# A nanobody against a Rhodospirillaceae toxin

The surface covered by the nanobody in this design lies on a toxin from a Rhodospirillaceae bacterium. It is mostly helical, with a stretch of strand near the N terminus, and mixes hydrophobic and charged side chains. Nothing here was measured: the structures were computed, and every judgment about binding was inferred from them.

Target sequence: MPKFSLSKQAKSDVLNIARYTLDQFGVKQARSYHNDMDECFMGLSENPKLGKCIDYIRKGYRQYNHKSHIIFYKIEEPGIFIIRVLHKSADVLLHL

Starting nanobody: QVQLVESGGGLVQPGGSLRLSCAASGSIDDIVYQGWYRQAPGEQRESVASMTINGDTNYADSVKGRFTISRDNAKNTVALQMNSLKPEDTAVYYCHAIGVDYTSFGEYWGQGTQVTVSS

Predicted starting complex, target first:
Amino acid sequence: MPKFSLSKQAKSDVLNIARYTLDQFGVKQARSYHNDMDECFMGLSENPKLGKCIDYIRKGYRQYNHKSHIIFYKIEEPGIFIIRVLHKSADVLLHL
Amino acid sequence: QVQLVESGGGLVQPGGSLRLSCAASGSIDDIVYQGWYRQAPGEQRESVASMTINGDTNYADSVKGRFTISRDNAKNTVALQMNSLKPEDTAVYYCHAIGVDYTSFGEYWGQGTQVTVSS
């Protein structure tokens, strides 16, 4: 079965996004965004090539845009390994 | 994963004070939001006060200046100090918490404690 796992940094990224969303937009929005992101992770695990190859930055890495964030991951059978979840405005070279 | 237990409810006269307490146990490191809701008979459950893990607070307009939420991290408890109580504060008060990990967004509630403000 396809599945996903997260790096330590990606776990922290997801938690920080949840905290920010709770603080700025409330419980309903935070729940929705968190659930949407979890669905996105599952969808990527089922179709790992949906994300754009970014070998020119890091060999084997892919990126996928999800709303205000970019998911960075690599393919690891039977699914994906999520490396970072960064805001669209983040300096990718600094954080990868 | 998180269990919440309220205490401190009771009967009080108008103008009086009560202090509610909520003890949290279980996967408490996942908690990112804690607060209090209340529900009067025939009404929807409404938010009263909340606190983020960073200590930022929010209050319903109807309780601002009268109620204070506080947290004791050593005891894993959240308290609601209720001053200048009015009959319209009569309700069941519920402890509320949001727990988040990378695979789940959990909303947790206590069993509720009755607050009655009456002569």
């Amino acid at each position: 079965m396809p599945k996903f796992s997260l790096s330590k940094q990606a776990k922290s990224d997801v938690l920080n996004i949840a905290r920010y969303t709770l603080d700025q937009f409330g419980v309903k929005q935070a729940r929705s965004y968190h659930n949407d992101m979890d669905e996105c992770f599952m969808g990527l695990s089922e179709n790992p090539k949906l994300g754009k190859c970014i070998d020119y930055i890091r060999k084997g890495y892919r990126q996928y845009n999800h709303k205000s964030h970019i998911i960075f991951y690599k393919i690891e059978e039977p699914g994906i390994f999520i490396i970072r979840v960064l805001h669209k405005s983040a300096d990718v070279l600094l954080h990868l | 994963q998180v269990q919440l237990v309220e205490s401190g409810g009771g009967l009080v006269q108008p103008g009086g004070s009560l202090r509610l307490s909520c003890a949290a146990s279980g996967s408490i490191d996942d908690i990112v939001y804690q607060g209090w809701y209340r529900q009067a008979p025939g009404e929807q459950r409404e938010s009263v006060a909340s606190m983020t893990i960073n200590g930022d607070t929010n209050y319903a307009d109807s309780v601002k200046g009268r109620f204070t939420i506080s947290r004791d991290n050593a005891k894993n408890t959240v308290a609601l100090q209720m001053n200048s109580l009015k009959p319209e504060d009569t309700a069941v008060y519920y402890c509320h918490a949001i727990g988040v990990d990378y695979t789940s967004f959990g909303e947790y509630w206590g069993q509720g404690t009755q607050v009655t403000v009456s002569s």

Residues are numbered sequentially along each chain, without an antibody numbering scheme. Each round mutated the current lead and was compared with it. Target residues are always identified as such, and all others belong to the nanobody.

## The binding loops

Round 1 introduced Y102V/F105P/E107Y into CDR3 of the starting design, which had no reliable placement on the toxin and so no assignable contacts. The mutations were expected to reduce affinity. The variant's placement was also uncertain, leaving no structural explanation, although proline would restrict the loop's backbone.

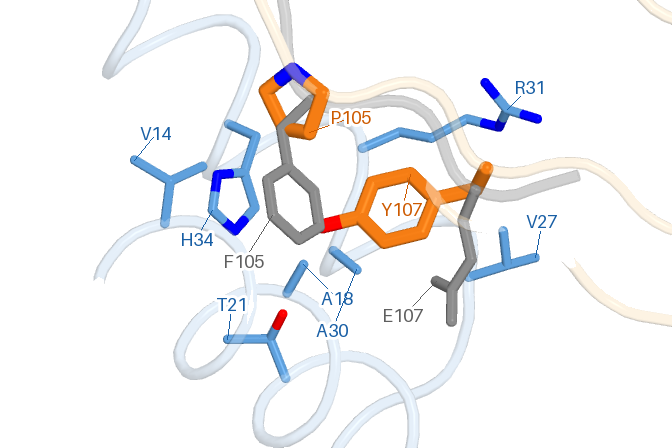
F105P and E107Y near target A30, R31 and H34, with the old binder laid onto the new pose, old side chains in gray, new ones in orange and target residues in blue. Only one of the repeated predictions is pictured each time, with dashes for its possible hydrogen bonds; a bond that most other predictions lack is treated as absent in the text.

Round 2 exchanged aromatic residues in CDR1 and CDR3 through Y33W/Y102F/F105Y, again at sites without known partners. Affinity was expected to fall. Enlarging a ring and relocating a hydroxyl group had not settled the binding mode.

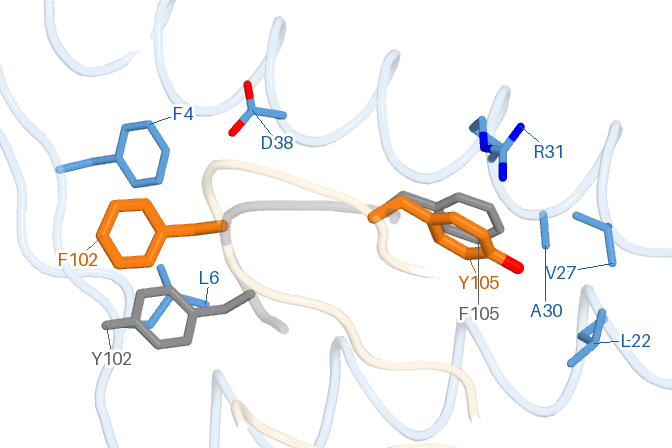
F105Y and Y102F with target F4, L6, L22, V27 and R31.

In round 3, V32L/V100A/F105Y lengthened a side chain in CDR1, shortened one in CDR3 and added a hydroxyl to F105, none of which had defined contacts. This set was expected to reduce affinity too. The complex remained too uncertain to show why.

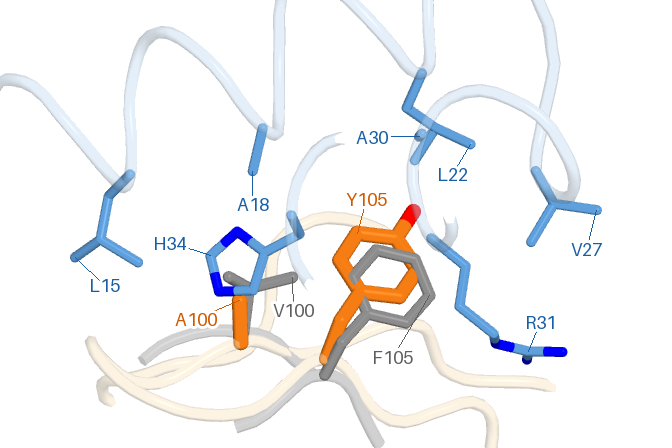
F105Y and V100A with target L15, A18, A30, R31 and H34.

Round 4 trimmed residues in CDR2 and CDR3, their partners still unknown, with T52G/I98V. Expected affinity was essentially unchanged. No dependable pose emerged, and the starting design remained the lead.

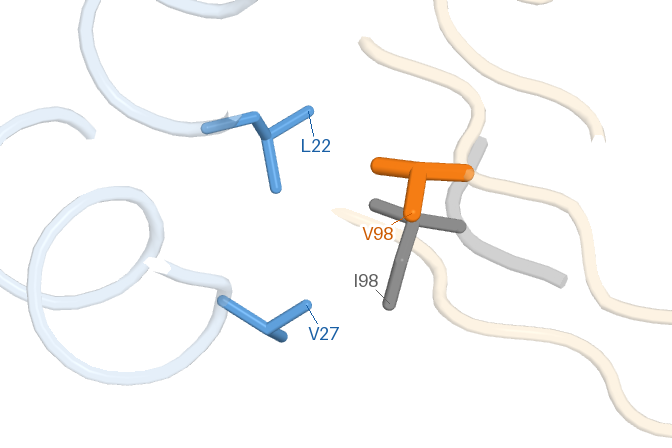
I98V with target L22 and V27.

## CDR2 and the helical face

Round 5 applied I53D/D56S to CDR2, moving a negative charge between two positions that had no established contacts. The pair was expected to enhance affinity and became the current lead. The nanobody now had a credible pose, in which D53 lay against target R19 and formed a salt bridge with it, while S56 grazed target D23. The new arrangement plausibly put an acid beside a base and removed one from beside another acid, though the two contributions were not separated.

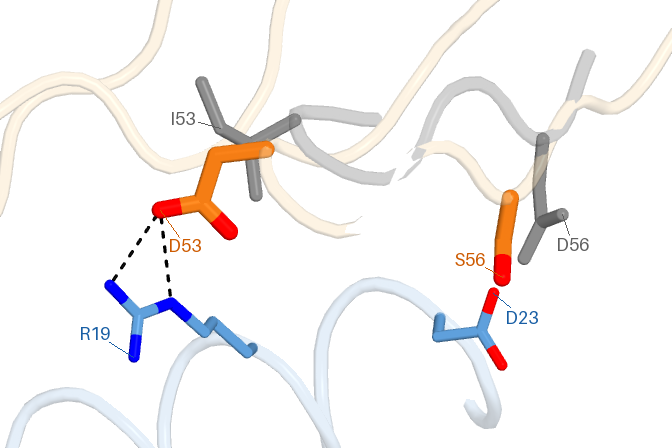
I53D and D56S with target R19 and D23.

## CDR1 and CDR3 along the helices

Round 6 tested Y33Q/S104D. In CDR1, Y33 rested against target L22 and V27, and in CDR3, S104 made a backbone hydrogen bond to target H34. Little change in affinity was expected, and the lead was retained. Q33 only brushed target L22, and D104 had only marginal contact with target H34, suggesting that neither original interaction was essential.

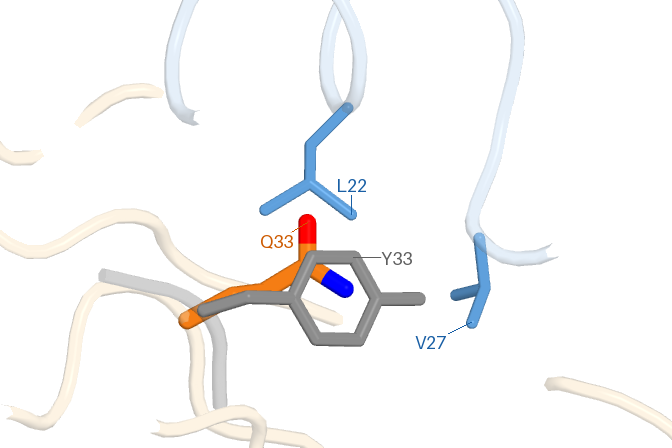
Y33Q with target L22 and V27.

Round 7 altered CDR3 with D101T/F105W/E107Y. D101 had a backbone hydrogen bond to target H34, F105 sat against target A30, R31 and H34, and E107 formed a salt bridge with target R31. The combination was expected to reduce affinity. T101 kept the hydrogen bond and W105 additionally reached target L22, but Y107 merely leaned on target R31. Losing the charge pair may have outweighed the extra packing, or tryptophan may have fitted less well.

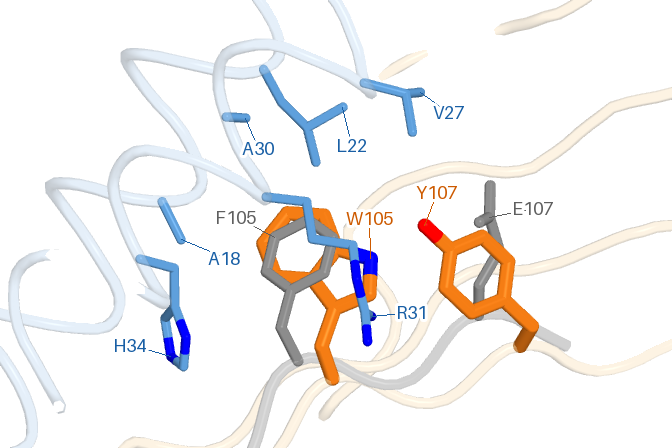
F105W and E107Y with target L22, A30, R31 and H34.

The mutations in round 8 were S104T/G106D. S104 carried its backbone hydrogen bond to target H34, whereas G106 had no persistent partner. Affinity was expected to rise, and both were carried forward. T104 kept the same bond and D106 stayed clear of the toxin, so the contacts did not explain the gain. A branched residue and one less glycine might have made the loop less flexible.

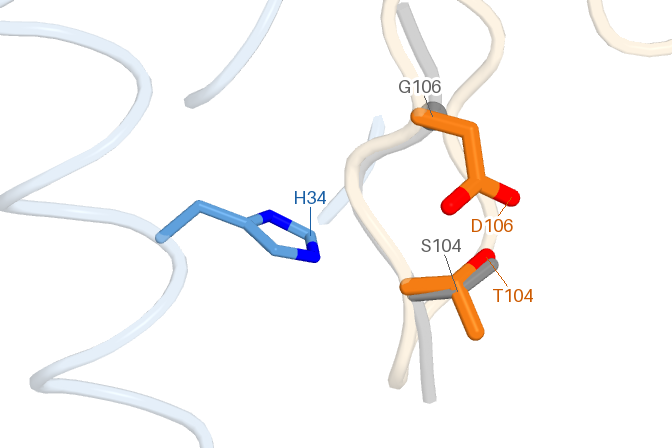
S104T and G106D with target H34.

## CDR3 at the strand

Round 9 made Y102W/T103S, where Y102 lay against target L6, K11 and V14, and T103 against target F4. The variant was expected to bind about as well as the lead and was not adopted. W102 reached target F4 and kept L6 and K11, but lost V14. S103 left target F4 and only skimmed H34, while T52 settled against target D23. Gains and losses apparently balanced.

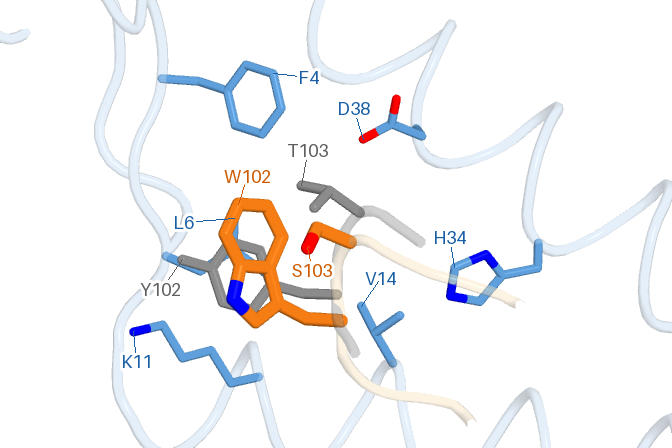
Y102W and T103S with target F4, L6, K11, V14 and H34.

Round 10 combined Y33G/Y102W/F105R. The original rings covered target L22 and V27 (Y33), target L6, K11 and V14 (Y102), and target A30, R31 and H34 (F105). A large reduction in affinity was expected. The variant could no longer be placed reliably. Since W102 had just been tolerated, suspicion fell on the other mutations: glycine removed a side chain altogether, and arginine put positive charge where a ring had met target R31.

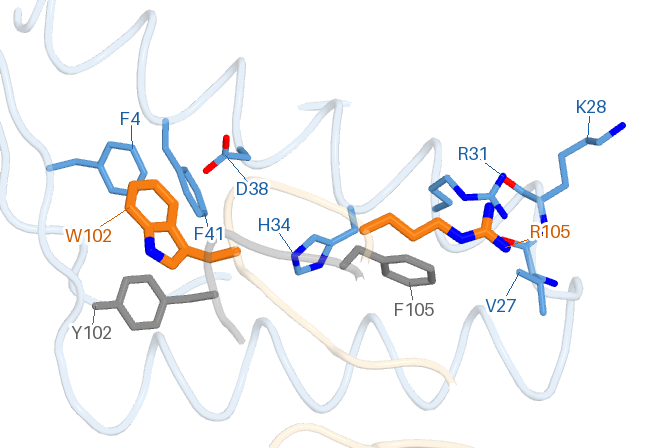
Y102W and F105R near target F4, R31 and H34, with the variant laid onto the earlier design's pose.

## The patches around target L15 and L22

Round 11 introduced I28T/T52L. I28 in CDR1 had no lasting contact, and T52 in CDR2 lightly touched target R19 and D23. These mutations were expected to enhance affinity and gave the next lead. T28 remained out of contact, but L52 fitted against target R19, L22 and D23, and N58 gained a hydrogen bond to the backbone of target D23. Leucine's longer hydrocarbon chain probably filled this space better, although I28T may also have contributed.

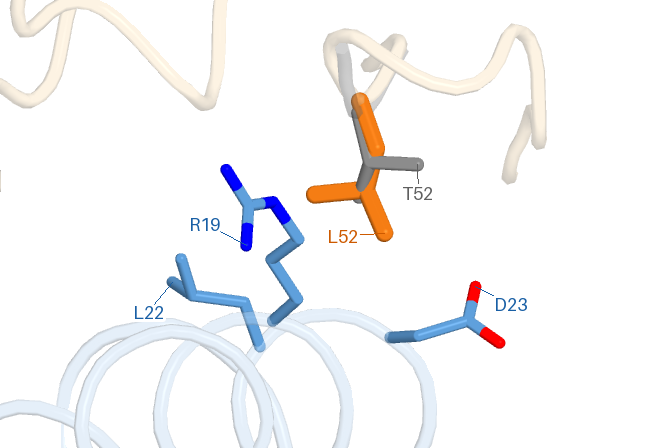
T52L with target R19, L22 and D23.

Round 12 examined V100D/T104S in CDR3. V100 nestled against target L15 and A18, and T104 made a backbone hydrogen bond to target H34. Affinity was expected to drop sharply. D100 retained only target L15, S104 scarcely met target H34, and both the D101 backbone bond to target H34 and the T103 contact with target F4 disappeared. Serine had served at 104 in earlier leads, so a charge on a hydrophobic patch was the likelier main cause.

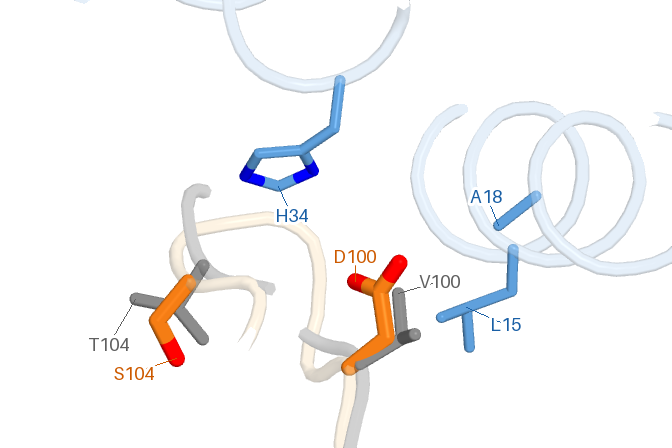
V100D and T104S with target L15, A18 and H34.

Round 13 changed CDR2 by L52P/S56D. L52 spanned target R19, L22 and D23, and S56 by now hydrogen-bonded to target D23. The pair was expected to reduce affinity. P52 kept only target D23, D56 lost the hydrogen bond, and N58 lost its bond to that residue's backbone. New contacts from V32 and N54 to target R19, and from I98 to target L22, did not compensate. Poorer filling and repulsion between aspartates were both plausible causes.

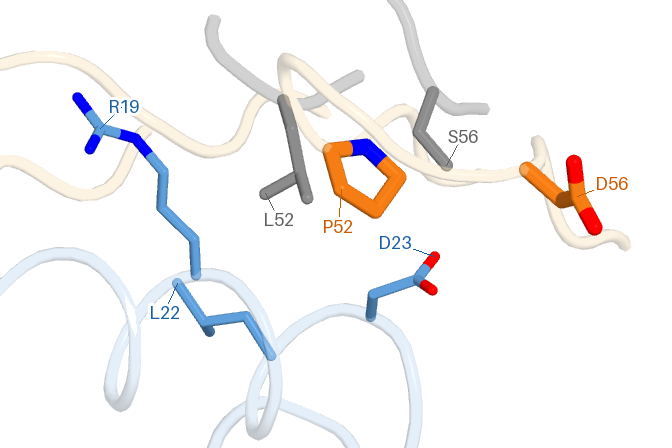
L52P and S56D with target R19, L22 and D23.

In round 14, S56A/F105L removed the hydroxyl bonded to target D23 and the ring lying on target A30, R31 and H34. Lower affinity was expected. A56 hardly touched target D23, while L105 kept the same neighbors. T103 gained a hydrogen bond to target D38 and contact with target F41, but N58 lost the backbone of target D23, D101 its bond to target H34, and Y102 its contact with target V14. The serine hydroxyl, the flat ring or both may have helped hold the loops in position.

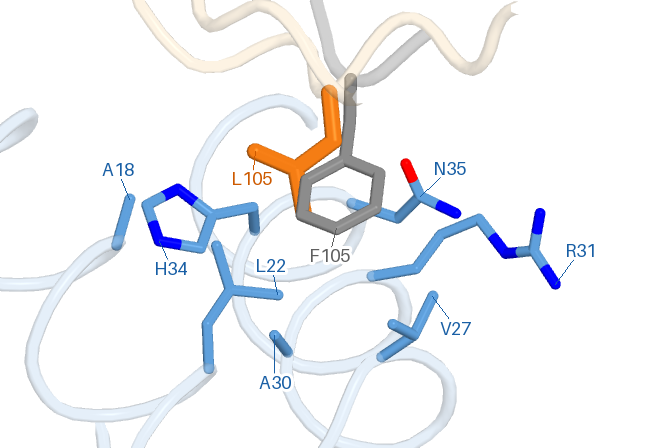
F105L with target A30, R31 and H34.

Round 15 placed amides in CDR1 and CDR3 with V32Q/V100N. V32 had brushed target R19 and L22, and V100 had covered target L15 and A18. This variant was also expected to have reduced affinity. Q32 packed more closely and hydrogen-bonded to the backbone of target L15, N54 met target R19, and Y102 gained target L15 and a hydrogen bond to target K11. However, N100 lost target A18, and the links from N58 to the target D23 backbone, D101 to target H34 and T103 to target F4 broke. The resemblance to round 12 suggested that position 100 tolerated polar groups poorly.

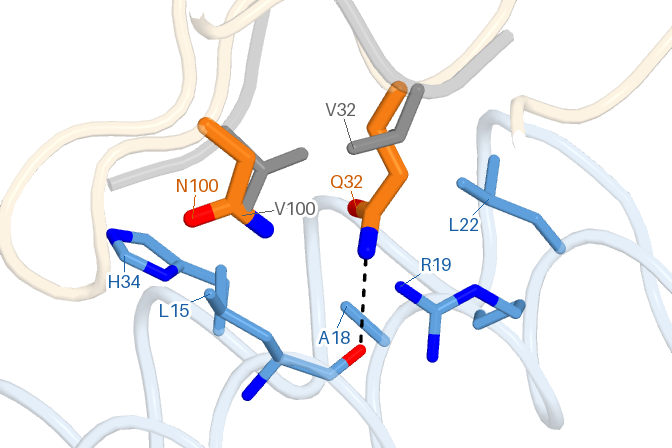
V32Q and V100N with target L15, A18, R19 and L22.

## Across the footprint

Round 16 tried L52M/D53K/Y102H. L52 contacted target R19, L22 and D23, D53 was salt-bridged to target R19, and Y102 touched target L6, K11 and V14. The mutations were expected to reduce affinity greatly. M52 kept its neighbors and V32 met target R19, but K53 made no stable contact, H102 lost target V14, and N58 lost its hydrogen bonds to target D23. Reversing the charge beside an arginine was probably costly, perhaps compounded by the smaller ring at 102.

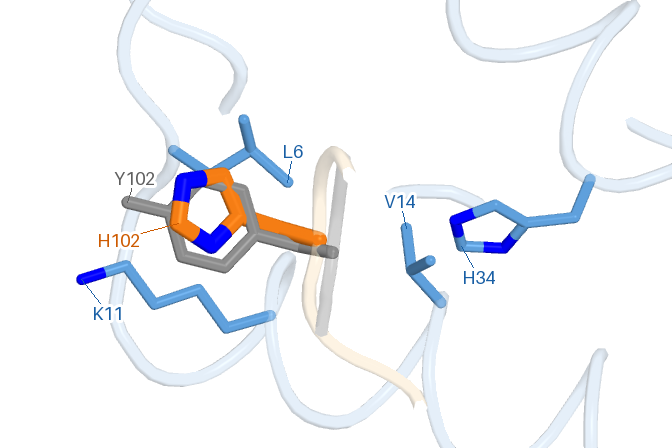
Y102H with target L6, K11, V14 and H34.

Round 17 brought together Y33L/Y102W/T103N. Y33 had rested on target L22 and V27, Y102 on target L6, K11 and V14, and T103 on target F4. Enhanced affinity was expected, making this the current lead. W102 now covered target F4, L6, K11 and V14 and made a backbone hydrogen bond to target H34. L33 kept target L22, and N103 grazed target H34 and D38. F105 picked up target V27 as H96 lost it, and N58 lost its bond to the target D23 backbone. The broad indole seemed well suited to this patch, but rounds 9 and 10 indicated that any benefit depended on the accompanying mutations.

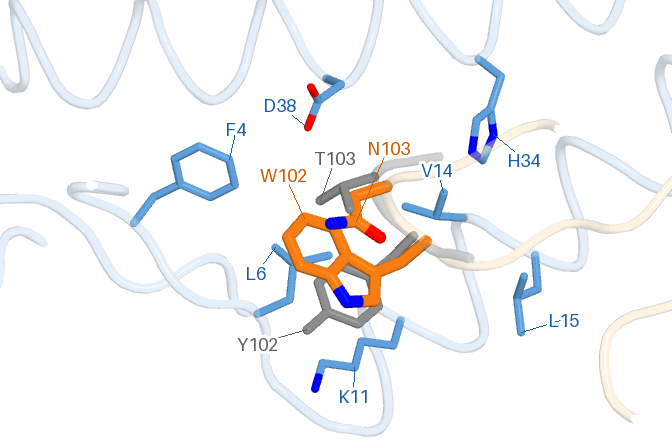
Y102W and T103N with target F4, L6, K11, V14 and H34.

Round 18 introduced N54T/I98V/D101T. N54 in CDR2 had no regular partner, while in CDR3, I98 lay against target L22 and V27 and D101 made its backbone bond to target H34. The set was expected to enhance affinity and was kept. T54 just reached target R19, V98 retained only target V27, and T101 preserved the backbone bond. V100 gained target H34 and E107 drew against target V27 and R31, although T104 lost its bond to target H34. CDR3 may have reseated more favorably, but no single mutation could be credited.

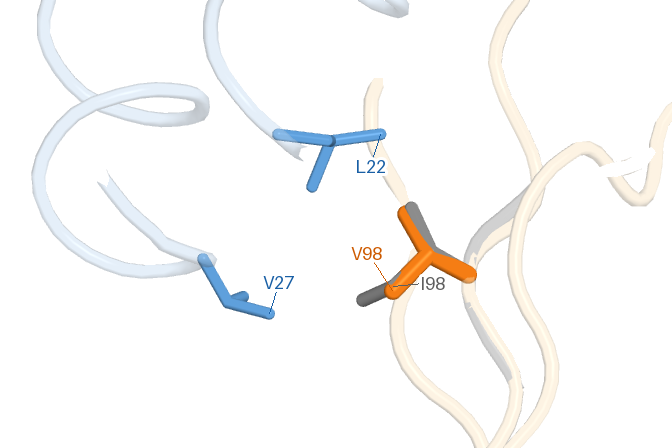
I98V with target L22 and V27.

## What the target favors

The round 18 design was the best overall, with a confidently modelled interface and an expected affinity far above that of the starting nanobody.

Final nanobody: QVQLVESGGGLVQPGGSLRLSCAASGSTDDIVLQGWYRQAPGEQRESVASMLDTGSTNYADSVKGRFTISRDNAKNTVALQMNSLKPEDTAVYYCHAVGVTWNTFDEYWGQGTQVTVSS

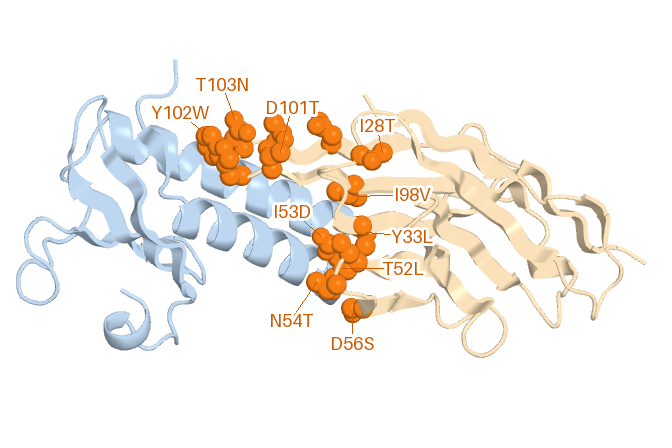
The whole final complex, with the target in pale blue, the nanobody in pale orange and side chains that differ from the start as orange spheres.

In CDR2, the predictions favored an acid at 53 to pair with target R19, leucine at 52 against target L22 and D23, and neutral hydrogen-bonding residues, S56 and N58, facing target D23. Nearby, L33 and V98 supplied aliphatic cover for target L22 and V27, respectively.

In CDR3, they favored valine at 100 against target L15, a large aromatic at 102 across target F4, L6, K11 and V14, and glutamate at 107 to pair with target R31. Phenylalanine at 105 spanned target L22, V27, A30, R31 and H34 and made a backbone hydrogen bond to target R31, and every variant that replaced it fared worse. Positions 101 and 102 held target H34 through backbone hydrogen bonds.

The predictions argued against positive charge at 53 or 105, an acid at 56, polar side chains at 100, proline at 52 and loss of the acid at 107. Because every round combined mutations, these preferences remain inferences about residues acting together.